Mutating a helical minibinder against ribosomal protein bL9

The target is large ribosomal subunit protein bL9 from Candidatus Kaiserbacteria, or possibly one domain of it: MQVILLRDVTGIGQKGSVKNVSDGHALNYLIPNRLVEMATPEKIKEYEKQKADDAAAAAQKEKEWTELAKHIDGKKIEMKANAGKQGHLYEKISGGHIATAIREQLKITIPPDAVAPKMSIKEIGEWPVEIKLGIHKATIIVTVKS

The starting binder has 73 residues: SSREELEALNKALFKAYRDFIDAVENYRNEVEYNGGEEEVEEADEIAEELERVARKVLVRAVHRIEELKEEAQ

Predicted starting complex, target first:
């Protein structure tokens, strides 16, 4: 019979896969132990539809990010910060601060983690900052002034 | 138009910058995978210098393009 794996099962397959197993093995071991469920034609159809819907949603999201990356690439923002006489900032500017400035100045919403977590600006000046949207990248110039 | 050509050049410069930074990261990763501790440290120093120079050059080029766009108005 066909079954849908509820979890990874060594020697059978991974969680969420549809596999053919012997009726005895399924009815006497796999189903009672909640390792699989019976893959009725109806459940297989629902599984396939869910996969198709998920793939379509992912493709649409990637298309949206491609267009956003093209739009934001090469844009500039300005940020004011307090600096010492050598231009070192008293407090570093993080990716979250940059994402907020992008939202406010460019009217574009990006996830806070679209700017690399390790990204920080510690001095006044002009800094190219990478924005990652899915598999796409854009670069903006952040001008930090005191 | 001259302005449109300058905008296309600007986009090409940002793409070239990203491609260069990606290449530097690939170099770093290859040495980390295949190299010893001293080789990794040297690769990090080289990568940092390359990234610093690339940043300075990009900023200068962007400023020059902006000046040319203003002159084209």

The site on the target is mostly strand, taking in K76, E126 to P128, E130, K137 to T139 and I141, with loop residues D73 and G74 and helical K70 alongside. The binder meets it with K11, F14, Y17, R18 and D22 from helix 1, and R55, L58, V59, H63 and E66 from helix 2. All structures and binding effects here are computed, not measured, and may be mistaken. Each design is built on, and compared with, the baseline, meaning the best design up to that point.

Design 1. We mutate R to F at position 55, where the binder's arginine lies against target W127 and P128. Relative to the baseline, this is predicted to be detrimental to binding. The phenylalanine keeps those neighbors and reaches E126 and I141, but binder L58 loses P128 and V59 loses E126. The rigid ring may gain its contacts at the expense of the rest of helix 2. We keep arginine.

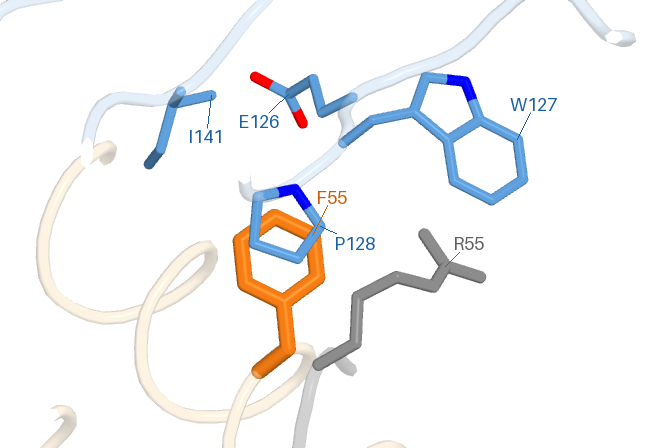
R to F at position 55 beside target E126, W127, P128 and I141, with the old side chain gray, the new one orange and target residues blue. Each close-up shows one of several predicted models, with close polar atoms joined by dashes; a bond that most other predictions lack is treated as absent in the text.

Design 2. Next is F to I at position 14, whose ring covers target G74, T139 and I141. With this mutation in place, the binder is expected to bind far worse. The complex can no longer be modelled reliably, so there are no new contacts to read. Isoleucine is also hydrophobic, but its short, branched shape probably cannot replace a flat ring on this surface.

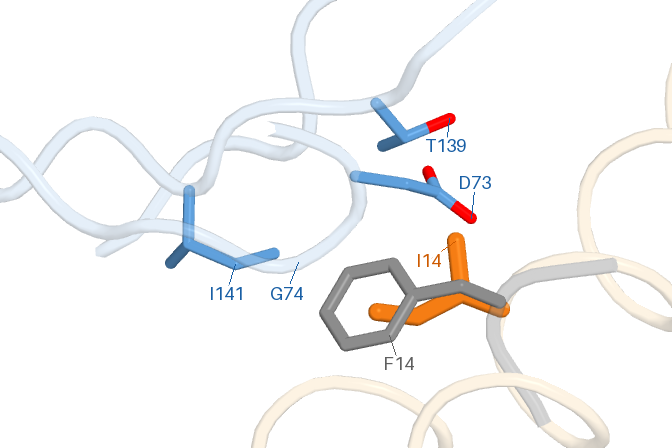
F to I at position 14, with target D73, G74, T139 and I141.

Design 3. Consider V to A at position 53, a helix 2 residue with no consistent contact with the target. The prediction is that it helps binding. The alanine stays off the target too, so contacts do not explain the gain, though alanine's greater liking for helices might contribute. This becomes the baseline.

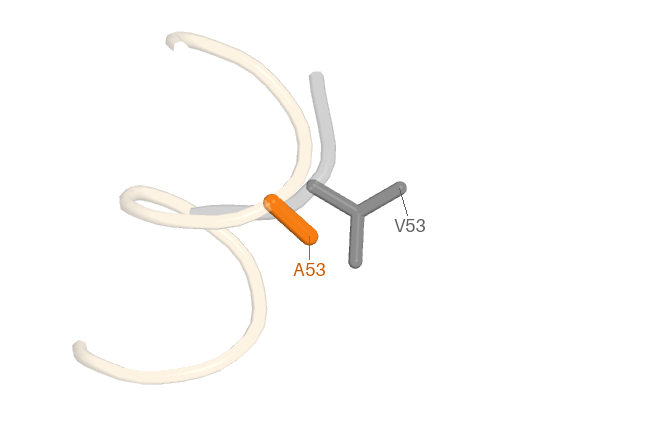
V to A at position 53, with no target residue near enough to draw.

Design 4. Binder Y17 rests against target P128 and T139. If we mutate Y to D at position 17, predicted binding is severely compromised. No dependable binding arrangement emerges. Aspartate probably fails to cover the proline, and it brings a negative charge toward target E130.

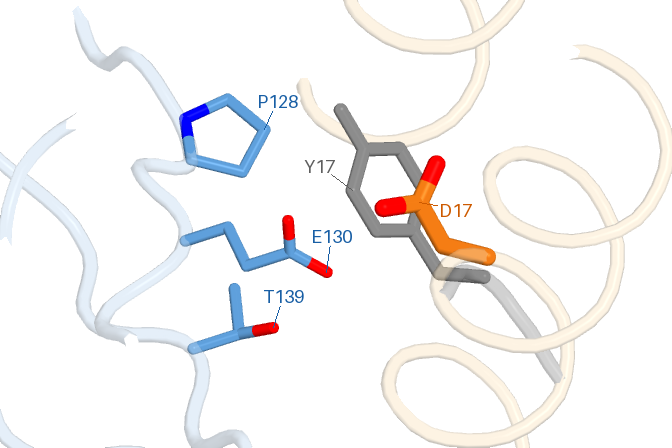
Y to D at position 17, with target P128, E130 and T139.

Design 5. We try L to N at position 58, where the leucine also touches target P128. The mutation is expected to weaken binding relative to the baseline. Asparagine still reaches the proline, but the binder docks differently. A polar amide is presumably a poorer partner than leucine for that nonpolar ring, so leucine stays.

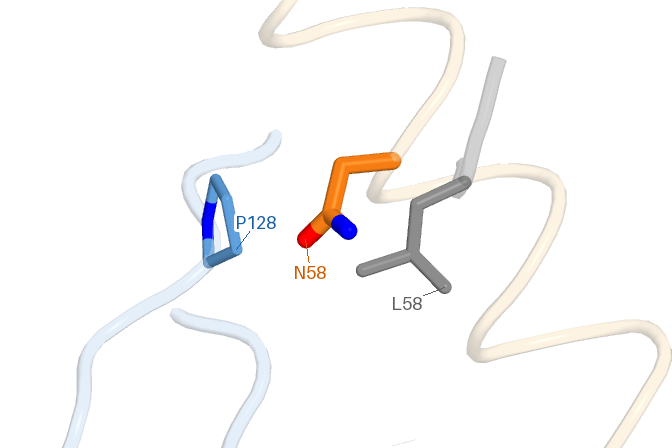
L to N at position 58, with target P128.

Design 6. Here we mutate E to D at position 66, which forms a salt bridge with target K76. With this change, the binder is predicted to bind better. Aspartate keeps the bridge, and binder K11 recovers a hydrogen bond to the target's K70 backbone that was present at the start. The shorter acid may hold the same charge pair with less flexibility, or seat the binder more favorably. It joins A53 in the baseline.

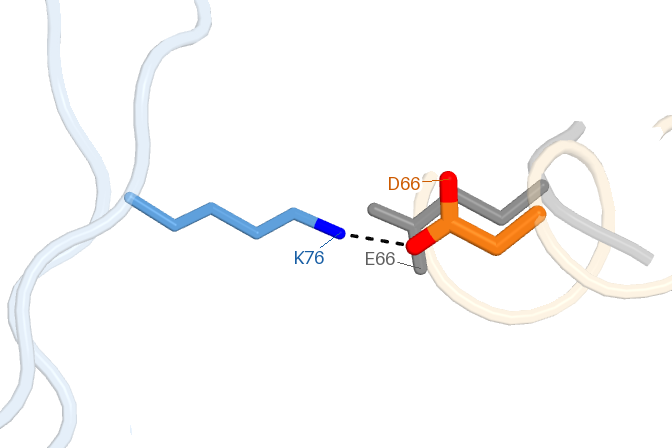
E to D at position 66, with target K76.

Design 7. Take F to L at position 14, again replacing the ring over target G74, T139 and I141. It is predicted to hurt binding. Leucine touches D73 and T139 but misses G74 and I141. Binder R18 picks up target A138, while Y17 loses T139 and D22 moves near the like-charged target E130. As with isoleucine, an aliphatic side chain seems unable to span the patch.

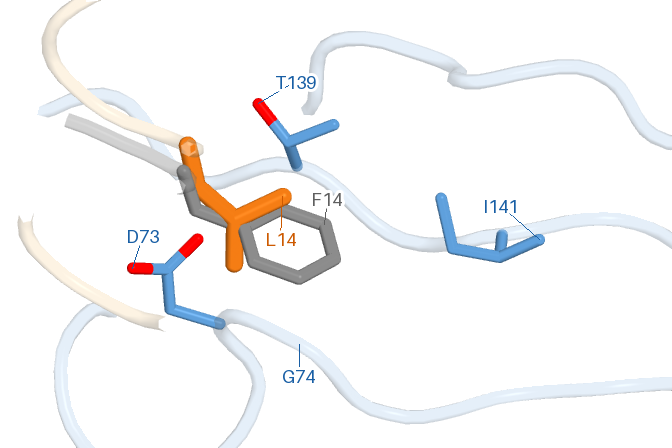
F to L at position 14, with target D73, G74, T139 and I141.

Design 8. Binder D66 pairs with target K76. If we mutate D to W at position 66, predicted binding suffers. Tryptophan lies against K76 and I141 but cannot make the salt bridge, and binder D22 again comes close to target E130. The added nonpolar contact apparently does not make up for the lost charge pair, so aspartate remains.

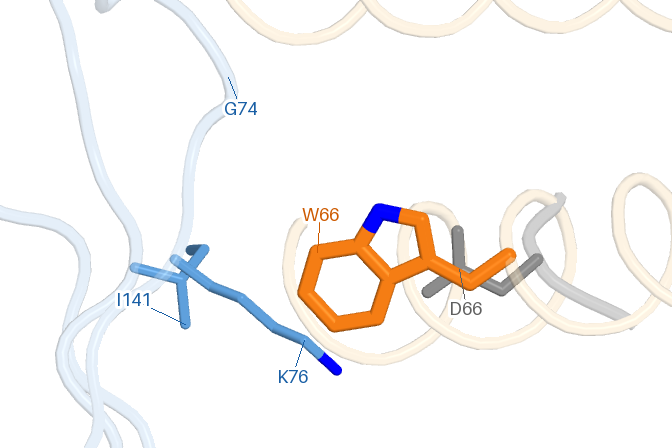
D to W at position 66, with target G74, K76 and I141.

Design 9. We mutate V to I at position 59, where the valine sits against target E126. Compared with the baseline, this is predicted to be beneficial for binding. Isoleucine keeps E126 and extends to I141, the target residue that binder F14 also touches. The extra carbon probably fills a small hydrophobic gap. The baseline now carries A53, I59 and D66.

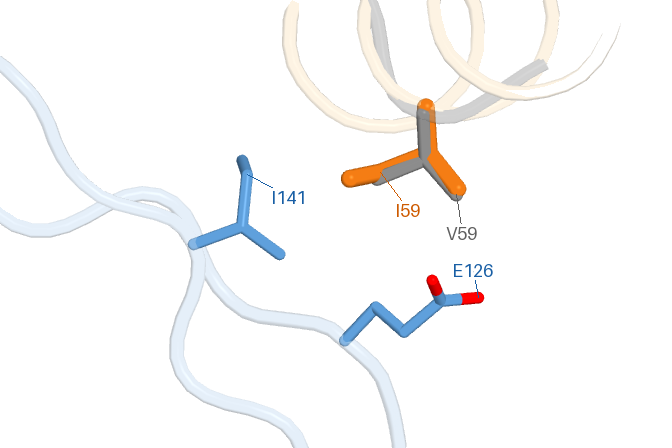
V to I at position 59, with target E126 and I141.

Design 10. Now comes R to Y at position 18. In this baseline, the arginine forms a salt bridge with target D73, hydrogen bonds to T139, and lies along E130, K137 and A138. With tyrosine in place, the binder is expected to bind much worse. The ring retains only E130, and the binder shifts. Its K11 pairs with target D73, and R52 and R55 with target E123, but F14 loses G74, Y17 loses T139 and D22 loses K137. The new bridges do not compensate, which suggests that R18 holds helix 1 in position.

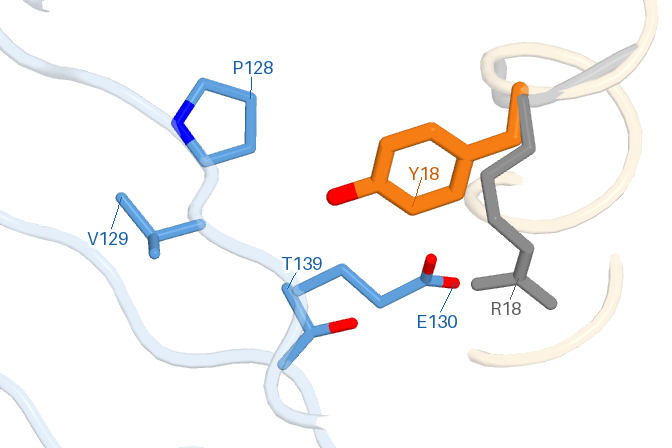
R to Y at position 18, with the old binder laid onto the new pose and target P128, V129, E130 and T139 drawn.

Design 11. Consider F to W at position 14, putting a larger aromatic in place of the ring on target G74, T139 and I141. It is predicted to hurt binding badly. The modelled binder finds no convincing placement. The indole may be too bulky here, and together with the isoleucine and leucine results, this points to a site that selects for phenylalanine's particular size and shape.

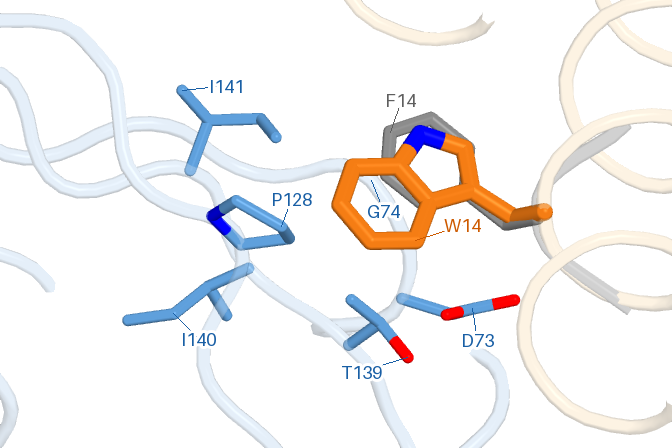
F to W at position 14, with the variant laid onto the earlier design's pose and target D73, G74, P128, T139, I140 and I141 drawn.

Design 12. Binder Y17 touches target P128 and T139. If we mutate Y to H at position 17, computed binding is about unchanged. Histidine keeps P128 but not T139, and binder R18 loses its hydrogen bond to T139. Set beside the aspartate result, this suggests that a ring against the proline is what matters most. With no gain, we keep tyrosine.

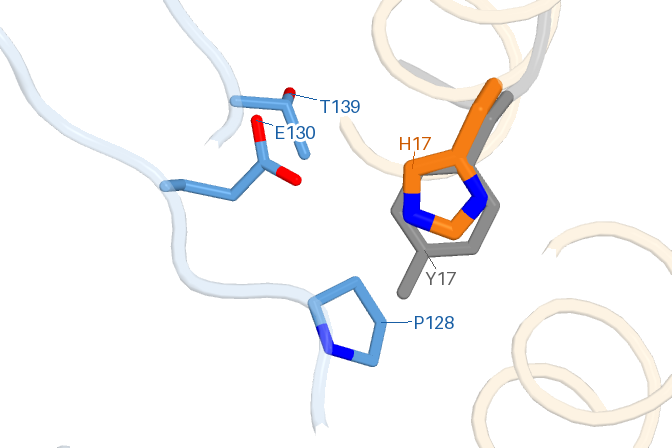
Y to H at position 17, with target P128, E130 and T139.

Design 13. We try D to F at position 22, which forms a salt bridge with target K137. Relative to the baseline, this is expected to be neutral for binding. The phenylalanine makes no lasting contact with the target. The bridge seems to be worth little overall, perhaps because the aspartate can also stray near target E130. The baseline keeps D22.

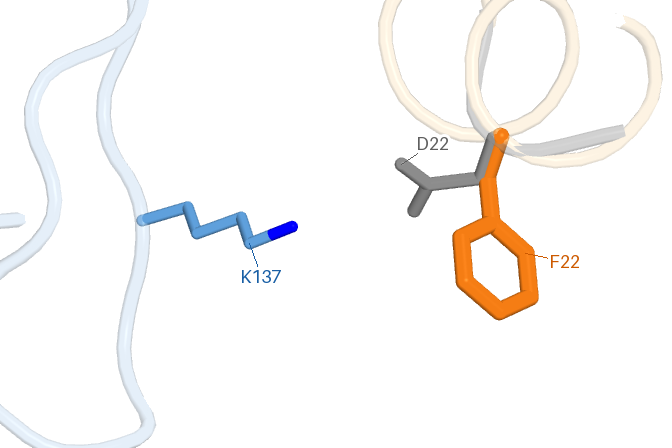
D to F at position 22, with target K137.

Design 14. Next is R to I at position 18, replacing the side chain that links target D73 with E130 and the K137 to T139 stretch. With this mutation, the binder is predicted to bind far more weakly. There is no trustworthy model of the complex. Isoleucine has neither arginine's reach nor its charge, and presumably leaves D73 without its salt bridge.

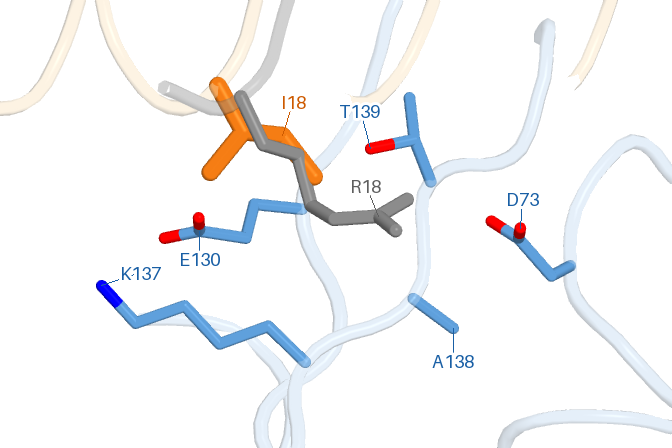
R to I at position 18, with target D73, E130, K137, A138 and T139.

Design 15. Take R to V at position 18, with the same bonds to target D73 and T139 at stake. The prediction is a large loss of binding. Again the binder has no well-defined place on the target. Tyrosine, isoleucine and valine differ in size, but all lack a long, flexible, positively charged side chain, the likely requirement here.

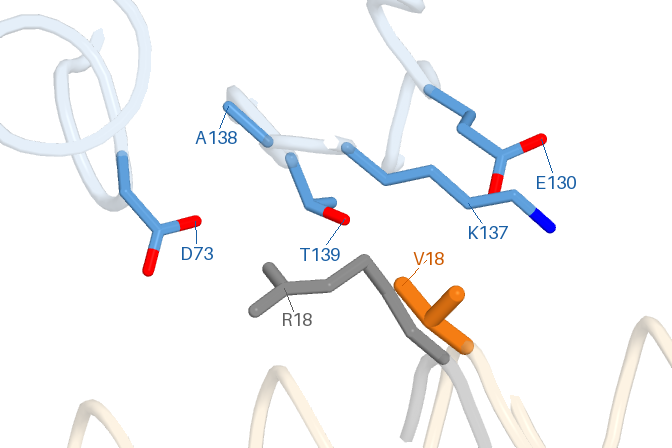
R to V at position 18, with target D73, E130, K137, A138 and T139.

Design 16. Binder V31, on helix 1, has no regular partner on the target. If we mutate V to A at position 31, predicted binding is essentially unaffected. Alanine also stays clear of the target. The same substitution was predicted to help at position 53, so that gain is no general rule about alanine. We keep valine.

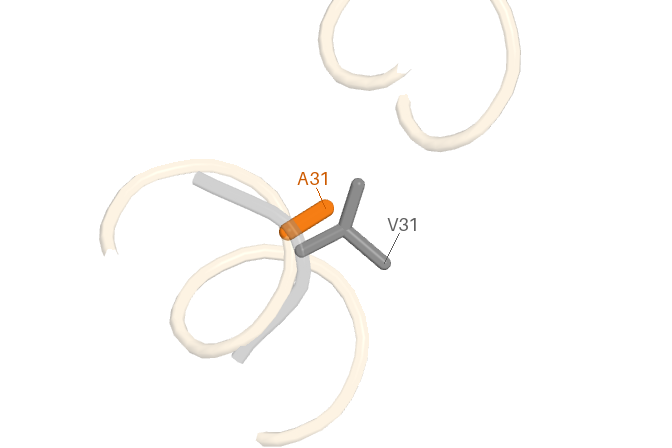
V to A at position 31, with no target residue near enough to draw.

Design 17. We mutate R to E at position 55, where the arginine now hydrogen bonds to the target's E126 backbone as well as lying against W127 and P128. Against the baseline, this is expected to be detrimental to binding. Glutamate retains only P128, and it puts a negative charge near E126. Like phenylalanine, it lacks arginine's combination of a long stem and a positive, hydrogen-donating tip, which seems to suit this strand.

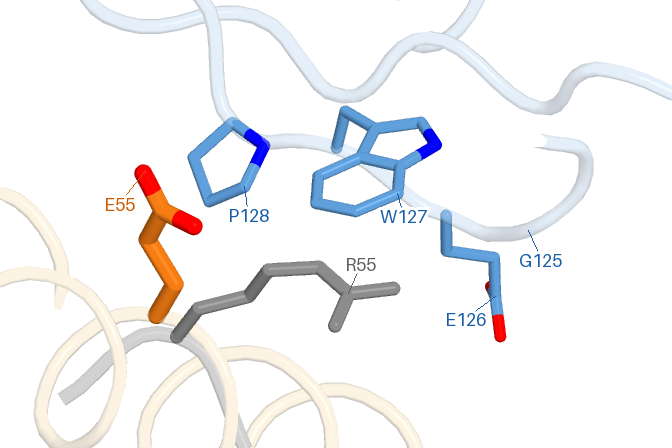
R to E at position 55, with target G125, E126, W127 and P128.

The best overall is design 9, which carries V to A at position 53, V to I at position 59 and E to D at position 66. Its interface is modelled with confidence, and it is predicted to bind far better than the starting binder.

Its sequence is: SSREELEALNKALFKAYRDFIDAVENYRNEVEYNGGEEEVEEADEIAEELERAARKVLIRAVHRIDELKEEAQ

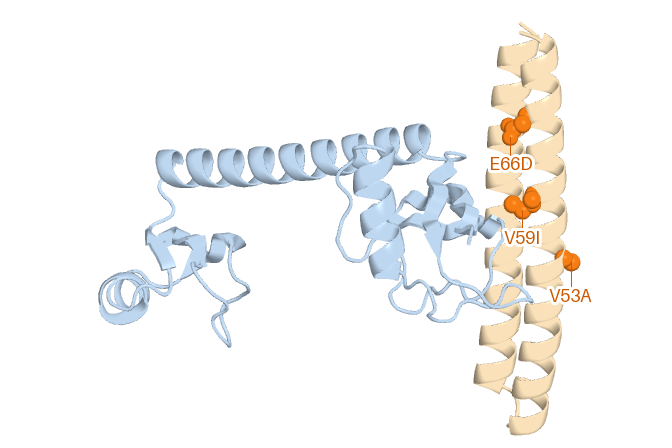
The whole final complex, with the target pale blue, the binder pale orange and the side chains that differ from the start as orange spheres.

For this target, the predictions favor an interface built around binder positions 14, 17 and 18. Position 14 wants phenylalanine over target G74, T139 and I141, with neither an aliphatic residue nor tryptophan as a substitute. Position 17 wants a ring against target P128, either tyrosine or histidine, and aspartate should be avoided. Position 18 wants arginine to pair with target D73 and run along the neighboring strand; the aromatic and branched replacements tried all bring large predicted losses.

On helix 2, the predictions favor arginine at 55 along target E126 to P128, leucine at 58 against P128, isoleucine at 59 reaching I141, and a short acid at 66 for K76. Avoid phenylalanine or glutamate at 55, asparagine at 58 and tryptophan at 66. Alanine is preferred at 53 for reasons the contacts do not show, while 22 and 31 tolerate the changes tried. Binder K11 and H63 hydrogen bond to the target but are never varied, so their importance is untested. Overall, the predictions favor small adjustments that preserve the ring contacts and the charge pairs with target D73 and K76.